Designing a nanobody against a Pseudomonas immunity protein

The target is a contact-dependent growth inhibition system immunity protein from Pseudomonas aeruginosa.

Target sequence: MGRQSLGYKHSRGLLSGQGSNDERLSPTGFGMKKFEASVHALKDPKFFCMTTMSHGSLNFGEPNAQPIYLAPNAADDVLGKSLREALSKSRLVSAEEFQEIVKSGVIQRNAKERESWRMKNYGYGSKRELYCDMECCVVNFSDGQIEIVPTDRNSLDGMRPISNDDLAKISISASVKDSELGAALREGFSRCTNSYKE

Starting nanobody, numbered sequentially: QVKLEESGGGLVQAGGSLRLSCAASGSVSSIEYVGWFRQAPGKEREFVADIYLDYNFPYYADSVKGRFTIYRDNYKNTVYLQMNSLKPEDTAVYYCNAIDRSTRAEYWGQGTQVTVSS

Predicted complex (target, then binder):
Amino acid sequence: MGRQSLGYKHSRGLLSGQGSNDERLSPTGFGMKKFEASVHALKDPKFFCMTTMSHGSLNFGEPNAQPIYLAPNAADDVLGKSLREALSKSRLVSAEEFQEIVKSGVIQRNAKERESWRMKNYGYGSKRELYCDMECCVVNFSDGQIEIVPTDRNSLDGMRPISNDDLAKISISASVKDSELGAALREGFSRCTNSYKE
Amino acid sequence: QVKLEESGGGLVQAGGSLRLSCAASGSVSSIEYVGWFRQAPGKEREFVADIYLDYNFPYYADSVKGRFTIYRDNYKNTVYLQMNSLKPEDTAVYYCNAIDRSTRAEYWGQGTQVTVSS
């Protein structure tokens, strides 16, 4: 039992209302917030990683944006700068593009390739070693605000956003200094929980 | 009240693909979670995949990782399960599940049969 982060892709045409035609043409019922940019940020004993997430009918790792890896002792201003860089690469894809992407299976395949690379590059001998101390924050940008949502690890490699507690998440202006943004992200990691019992 | 209706099941050869749909109606604006479960004959119901709608954050059982993708339609109250590289062991009745954000009320569909022949 477990789950994985999505794959990667670099984009053009960032942070626009390109998907708005679908939303404006029909009443939407599901209460889904819309974000302009997203990053999955990881903290691991051997690295930090910022994965740019692009938006379709599902958020998925942007294949054309390489993940940013940082040393585990990275300073707050380095974390913040890297998070801002990763956010800038998000893109919105059309429903038609997303359908093609999902039918190809590339989202899941890229996630598996990234997992294998991390194990090899950082010398982990098993998935357990890779994931057991890993933390994830879901970072979202909209309307000049960055929202950092901590997660609960509830399986070996699966993490779920702590979305039912507004006090758990951190909201901060996108215009803060890189060091303030990095400090906010570090606080987000400190709020992550682990309910997985192996 | 929320009503869920599954569709898209059928007979398919091993290696083939199907897309299941879970269409939601009623008071759907507060639904935060949609999941897919399946039950094979003589076995207990098992988790397949779910998604938290606010964050478009999917989660998968190990048995389907790399083959299945859960996602939503942006202007229909519908969640899909794209199933690629199907195997005979994927044969089951597939059920859709949804959870209300505030009341935690749980809703289930009637199920749709998927049969994968070798």

All structures and outcomes here are a model's predictions, and none has been checked by experiment.

The first variant puts arginine in place of the nanobody's Tyr52, asparagine in place of Leu53 and phenylalanine in place of Tyr55. Predicted affinity is lower, so the starting design remains the baseline. The original residues, all in the CDR2 loop, rest against the target's Arg160, Phe30 and a patch around Val149, respectively. The variant has no reliable bound structure, though placing arginine beside Arg160 could cause repulsion.

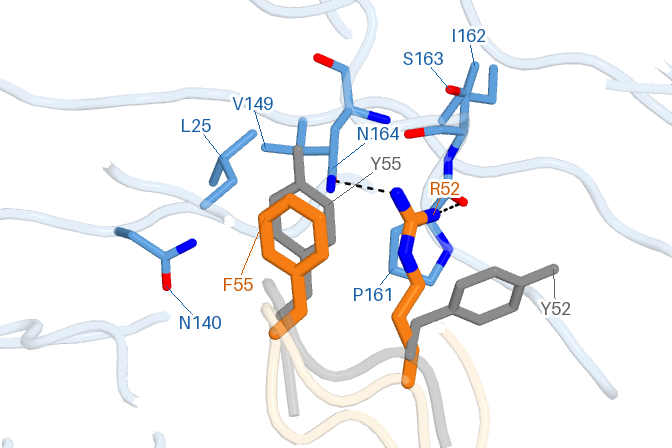
Phenylalanine in place of Tyr55 and arginine in place of Tyr52, with old side chains gray, new ones orange and target residues, including Val149 and Pro161, blue. Each close-up shows one of several predicted models, with close polar atoms joined by dashes; the description keeps to bonds found in a majority of the models.

Leucine in place of Tyr59, also in CDR2, is predicted to be neutral and is not kept. It loses a hydrogen bond to the target's Ser155 but still lies against Gly158 and Arg160, suggesting that the bond is dispensable.

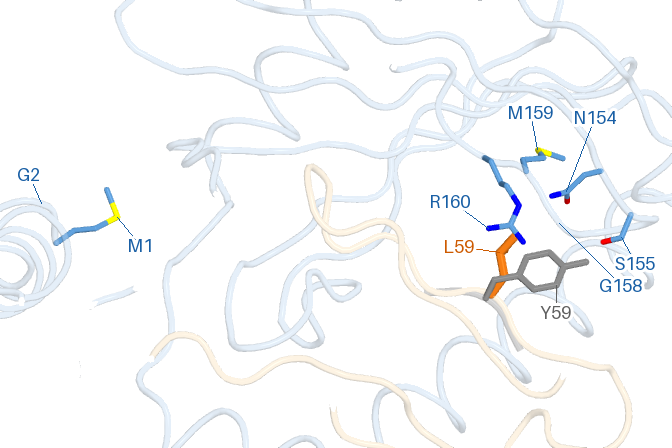
Leucine in place of Tyr59, near target Ser155, Gly158 and Arg160.

Glutamate in place of CDR2's Ile51 is expected to hurt, and the baseline stands. Isoleucine only grazes the target's Leu58, and the variant cannot be placed with confidence. A charge may be poorly tolerated at this normally inward-facing position.

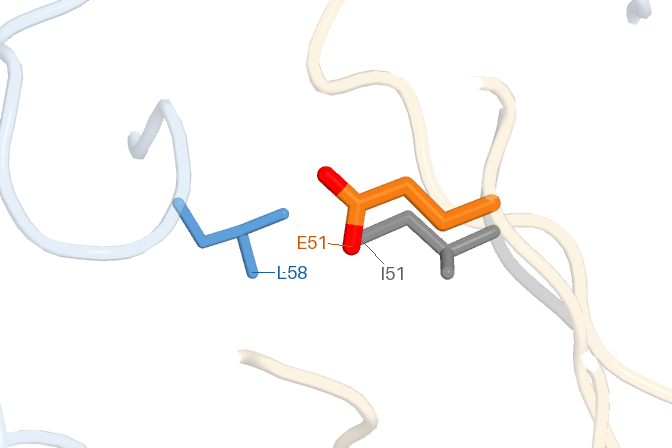
Glutamate in place of Ile51, beside target Leu58.

Glycine in place of Leu53, with glutamate in place of Pro58, is predicted to impair binding and is dropped. No dependable pose emerges, but the old side chains meet the target's Phe30 and Leu58, respectively, so lost hydrophobic contact is a plausible cause.

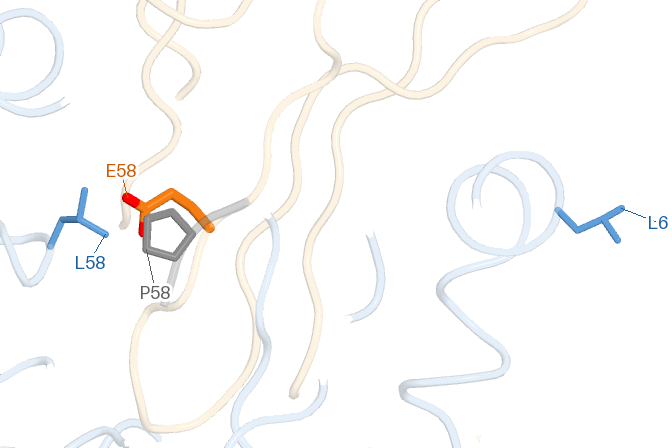
Glutamate in place of Pro58, with target Leu6 and Leu58.

With threonine in place of Val28 in CDR1, predicted affinity is much higher, and this becomes the baseline. Valine touches the target's Gly29 and Phe30, while the similarly shaped but more polar threonine keeps only Phe30. The benefit may come from a shift of the whole nanobody, which brings its Val34 against Phe30 and lets its Tyr52 hydrogen-bond to the target's Ser163.

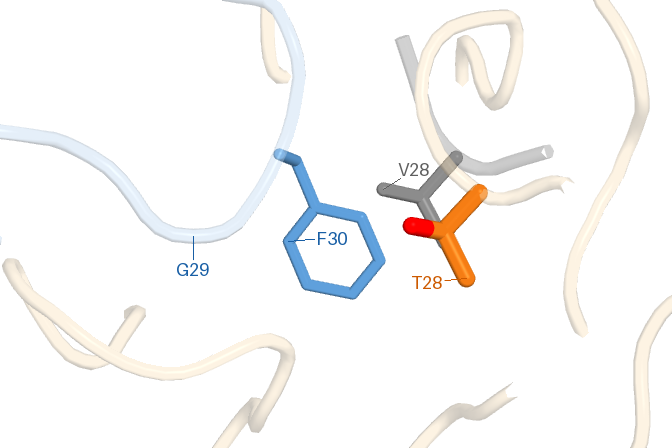
Threonine in place of Val28, beside target Gly29 and Phe30.

Next come tyrosine in place of Glu32, aspartate in place of Tyr52 and phenylalanine in place of Tyr59. Together they are predicted to stabilize the complex, and all are carried forward. Where glutamate made little contact, Tyr32 hydrogen-bonds to the backbone of the target's Leu14. Aspartate preserves the bond to target Ser163, and phenylalanine stays against target Asn154, Gly158 and Arg160 without tyrosine's hydrogen bonds. No single change can be given the credit.

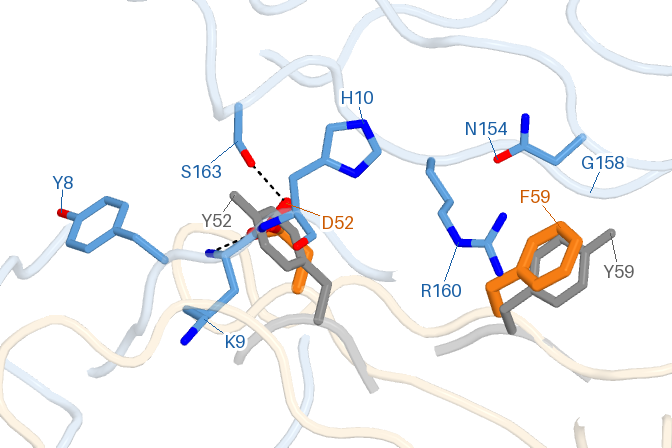
Phenylalanine in place of Tyr59 and aspartate in place of Tyr52, with target Asn154, Arg160 and Ser163.

Serine in place of the new Tyr32, plus lysine in place of Ser102 in CDR3, is expected to help, and both join the baseline. Neither holds a steady contact, and the bond to target Leu14 disappears. The effect may be indirect: as the pose adjusts, the nanobody's framework residue Phe37 reaches target Ser5, and its Asn74 hydrogen-bonds to target Ser57.

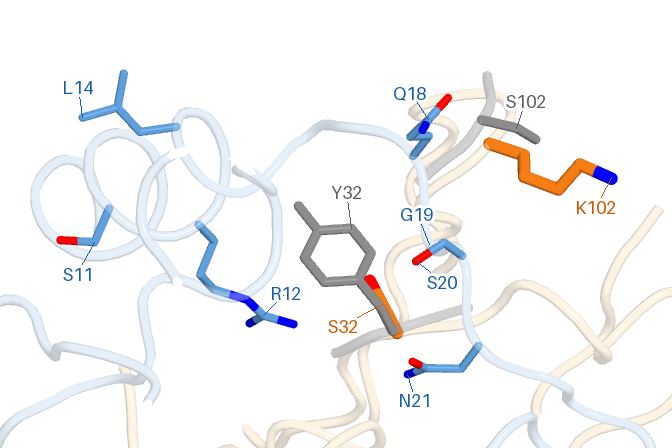
Serine in place of Tyr32 and lysine in place of Ser102, with target Arg12, Leu14 and Gln18.

Glutamine in place of Tyr33 and serine in place of Asp52 leave predicted affinity about level, and neither is adopted. Position 33 only skims the target either way. Serine gives up aspartate's hydrogen bond to target Ser163, which therefore seems not to be essential.

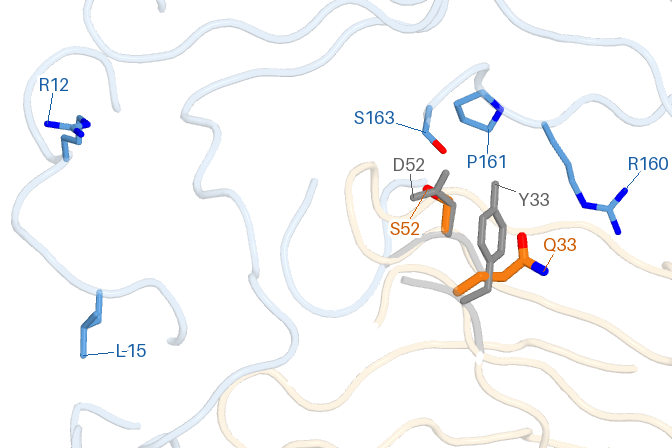
Glutamine in place of Tyr33 and serine in place of Asp52, near target Arg160, Pro161 and Ser163.

Leucine in place of Ile31, combined with tyrosine in place of Asp50, is predicted to be strongly deleterious and is discarded. Asp50 forms salt bridges with the target's Arg12 and Arg160, which uncharged tyrosine cannot replace. Leucine also loses isoleucine's hold on target Phe30, so either change could be costly.

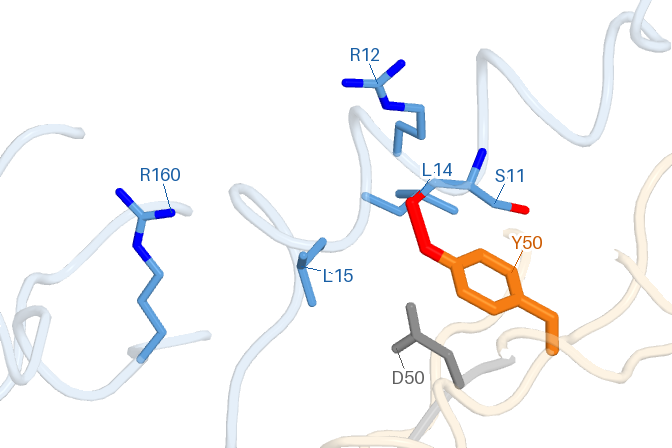
Tyrosine in place of Asp50, with target Arg12, Leu15 and Arg160.

Glutamine in place of Asp54 and leucine in place of Ile99 are expected to make little difference, leaving the baseline as it is. Both behave like the residues they replace: glutamine brushes the target's Lys33, Phe35 and Ser163, and leucine leans on its Arg12.

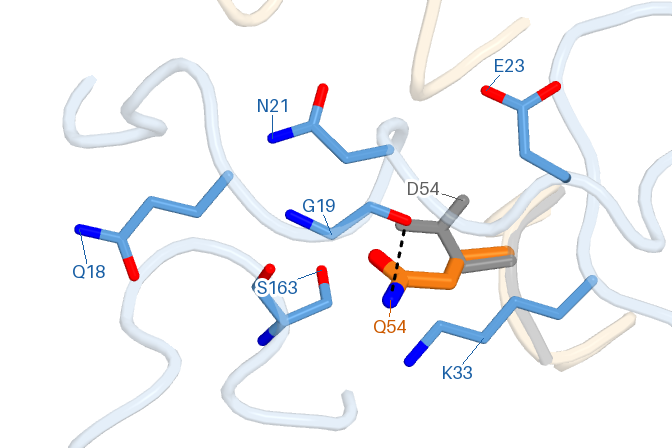
Glutamine in place of Asp54, near target Lys33 and Ser163.

Another variant has glycine in place of Ser29, proline in place of Val34 and methionine in place of Ile51. It is predicted to be neutral and is set aside. The longer methionine makes fuller contact with the target's Leu58, while nanobody positions 28 and 34 let go of target Phe30. Gains and losses may cancel.

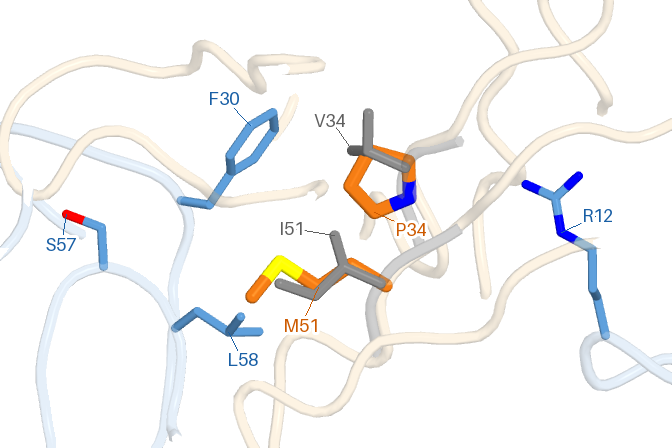
Methionine in place of Ile51 and proline in place of Val34, with target Phe30 and Leu58.

Predicted binding hardly changes with leucine in place of Phe57 and threonine in place of Ile99, so the baseline holds. Phe57 covers the target's His40, Val138, Met159 and Pro161, and leucine retains the first two. Threonine loses the contact with target Arg12. New contacts, including nanobody Val79 against target Phe30, may compensate.

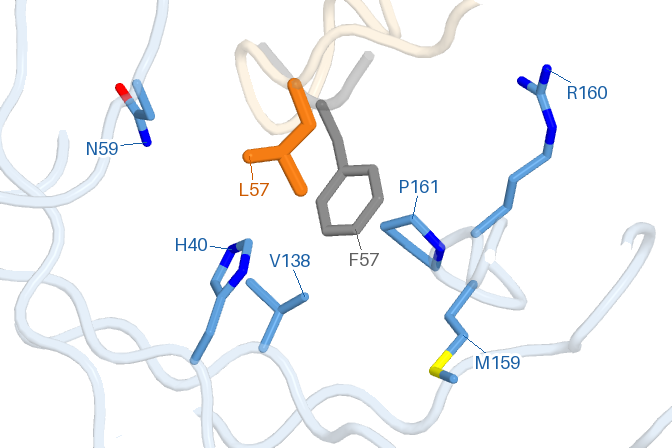
Leucine in place of Phe57, among target His40, Val138, Met159 and Pro161.

Valine in place of Thr28, glutamate in place of Asp54 and tyrosine in place of Phe59 are predicted to destabilize the complex greatly and are rejected. Their own contacts do not explain this, since glutamate gains salt bridges to the target's Lys33 and Lys169, and tyrosine hydrogen-bonds to its Asn154 and Ser155. However, two changes undo parts of earlier improvements, and the nanobody's Tyr55, Asn56 and Tyr71 lose existing hydrogen bonds.

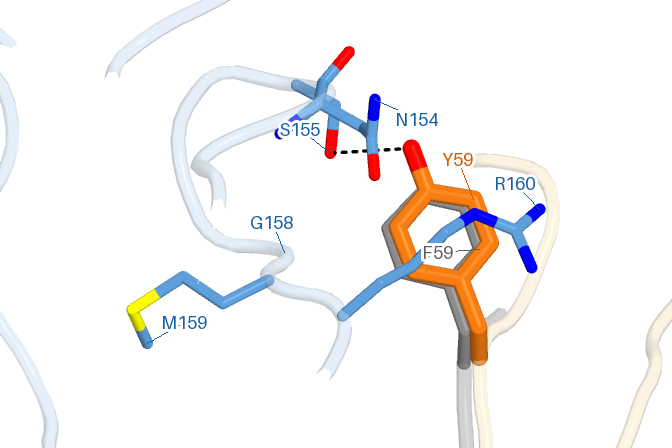
Tyrosine in place of Phe59, beside target Asn154, Ser155 and Arg160.

With phenylalanine in place of Tyr33, glycine in place of Leu53 and glutamate in place of Arg104, predicted affinity is far lower, and none is kept. Positions 33 and 104 have little or no target contact before or after. Glycine is a natural suspect because it removes a side chain from target Phe30 and may loosen CDR2, but it is not tested alone.

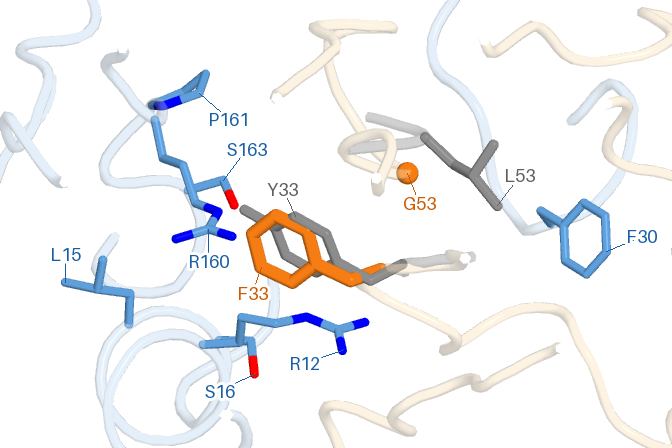
Phenylalanine in place of Tyr33 and glycine in place of Leu53, with target Arg12, Phe30 and Arg160.

Leucine in place of Thr28 and tyrosine in place of Gly35 are expected to hurt and are left behind. Leucine touches the target's Gly29 and Phe30, as valine did, and tyrosine adds bulk while scarcely reaching target Lys9. The cost may lie in the shifted pose, which separates nanobody Phe37 from target Ser5 and breaks the bond from nanobody Tyr71 to target Gln99.

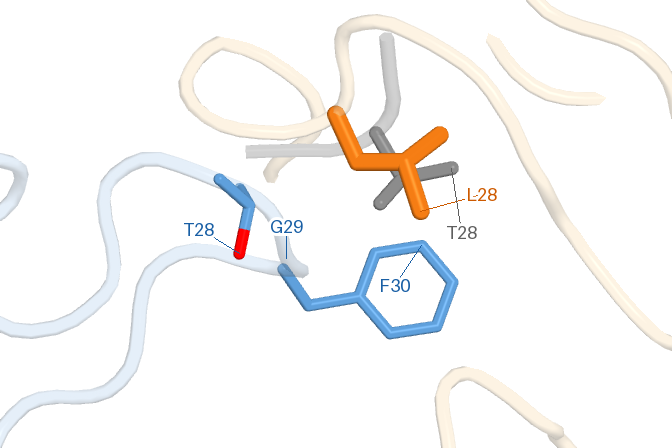
Leucine in place of the nanobody's Thr28, beside the target's Thr28, Gly29 and Phe30.

Glycine in place of Ser30, phenylalanine in place of Tyr55 and valine in place of Phe57 are predicted to impair binding, so the baseline is unchanged. Position 30 has no steady contact either way. Without its hydroxyl, residue 55 loses a hydrogen bond to the target's Lys33, and it also parts from target Phe35. The short valine reaches only target His40. Both changes probably weaken CDR2's grip.

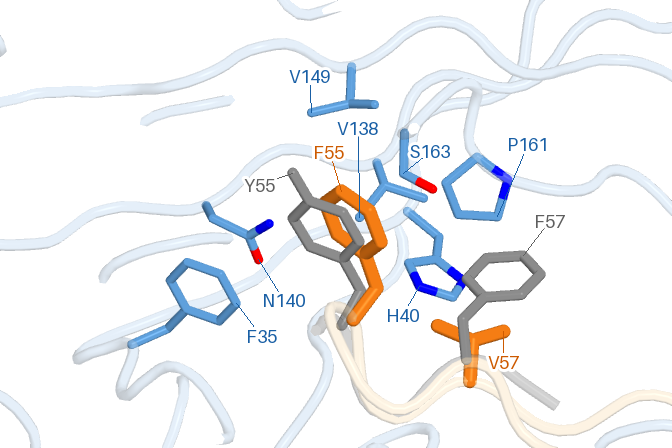
Phenylalanine in place of Tyr55 and valine in place of Phe57, with target Phe35, His40, Val138 and Pro161.

A variant with leucine in place of Ile31, isoleucine in place of Tyr33 and asparagine in place of Phe57 is predicted to be highly deleterious. Leucine keeps the contact with target Phe30 here, and position 33 loses only glancing contacts. Asparagine hydrogen-bonds to the target's His40 but abandons Val138, Met159 and Pro161, suggesting that a polar bond is a poor substitute for covering this hydrophobic patch.

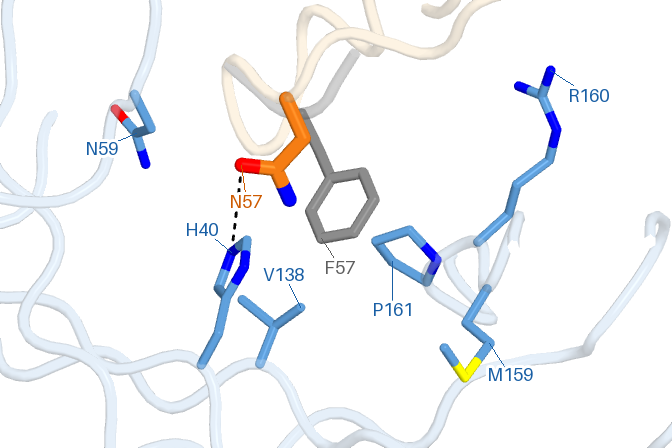
Asparagine in place of Phe57, among target His40, Val138, Met159 and Pro161.

The best design overall is the seventh variant, whose predicted affinity is far higher than that of the starting nanobody. It differs from the start by carrying Thr28, Ser32, Asp52, Phe59 and Lys102, and its interface is modelled with confidence.

Final nanobody: QVKLEESGGGLVQAGGSLRLSCAASGSTSSISYVGWFRQAPGKEREFVADIDLDYNFPFYADSVKGRFTIYRDNYKNTVYLQMNSLKPEDTAVYYCNAIDRKTRAEYWGQGTQVTVSS

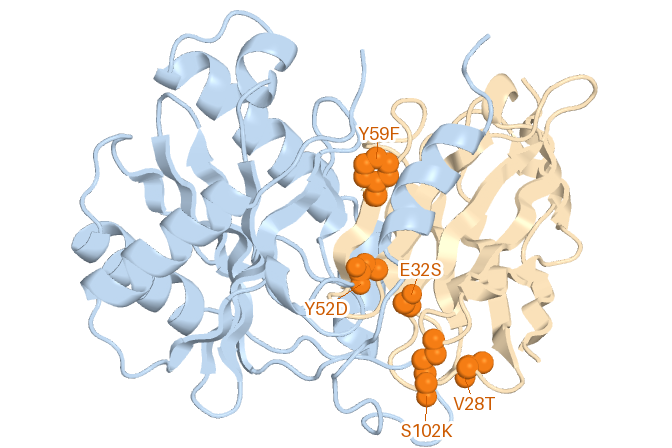
The final complex, with the target pale blue, the nanobody pale orange and side chains that differ from the start as orange spheres.

The predictions favor a binder that surrounds the target's Phe30 with mostly nonpolar side chains, here Ala24, Thr28, Ile31, Val34 and Leu53. At position 28, threonine is preferred to valine, the only gain traced to a single change. In CDR2, they favor aspartate at 50 to pair with target Arg12 and Arg160, tyrosine at 55, and a sizeable hydrophobic residue at 57, such as phenylalanine or leucine. Position 59 appears to need packing more than hydrogen bonding. The nanobody's framework also carries part of the interface, with Tyr71, Arg72, Asn74 and Asn77 bonding to the target around Gln99, Ser57 and Phe30.

The predictions argue against glutamate at 51 and, on evidence from combined changes, against glycine or asparagine at 53, small or polar residues at 57, and the loss of Asp50 or the Tyr55 hydroxyl. Added salt bridges and hydrogen bonds do not guarantee higher predicted affinity, so each is best weighed against the contacts lost elsewhere.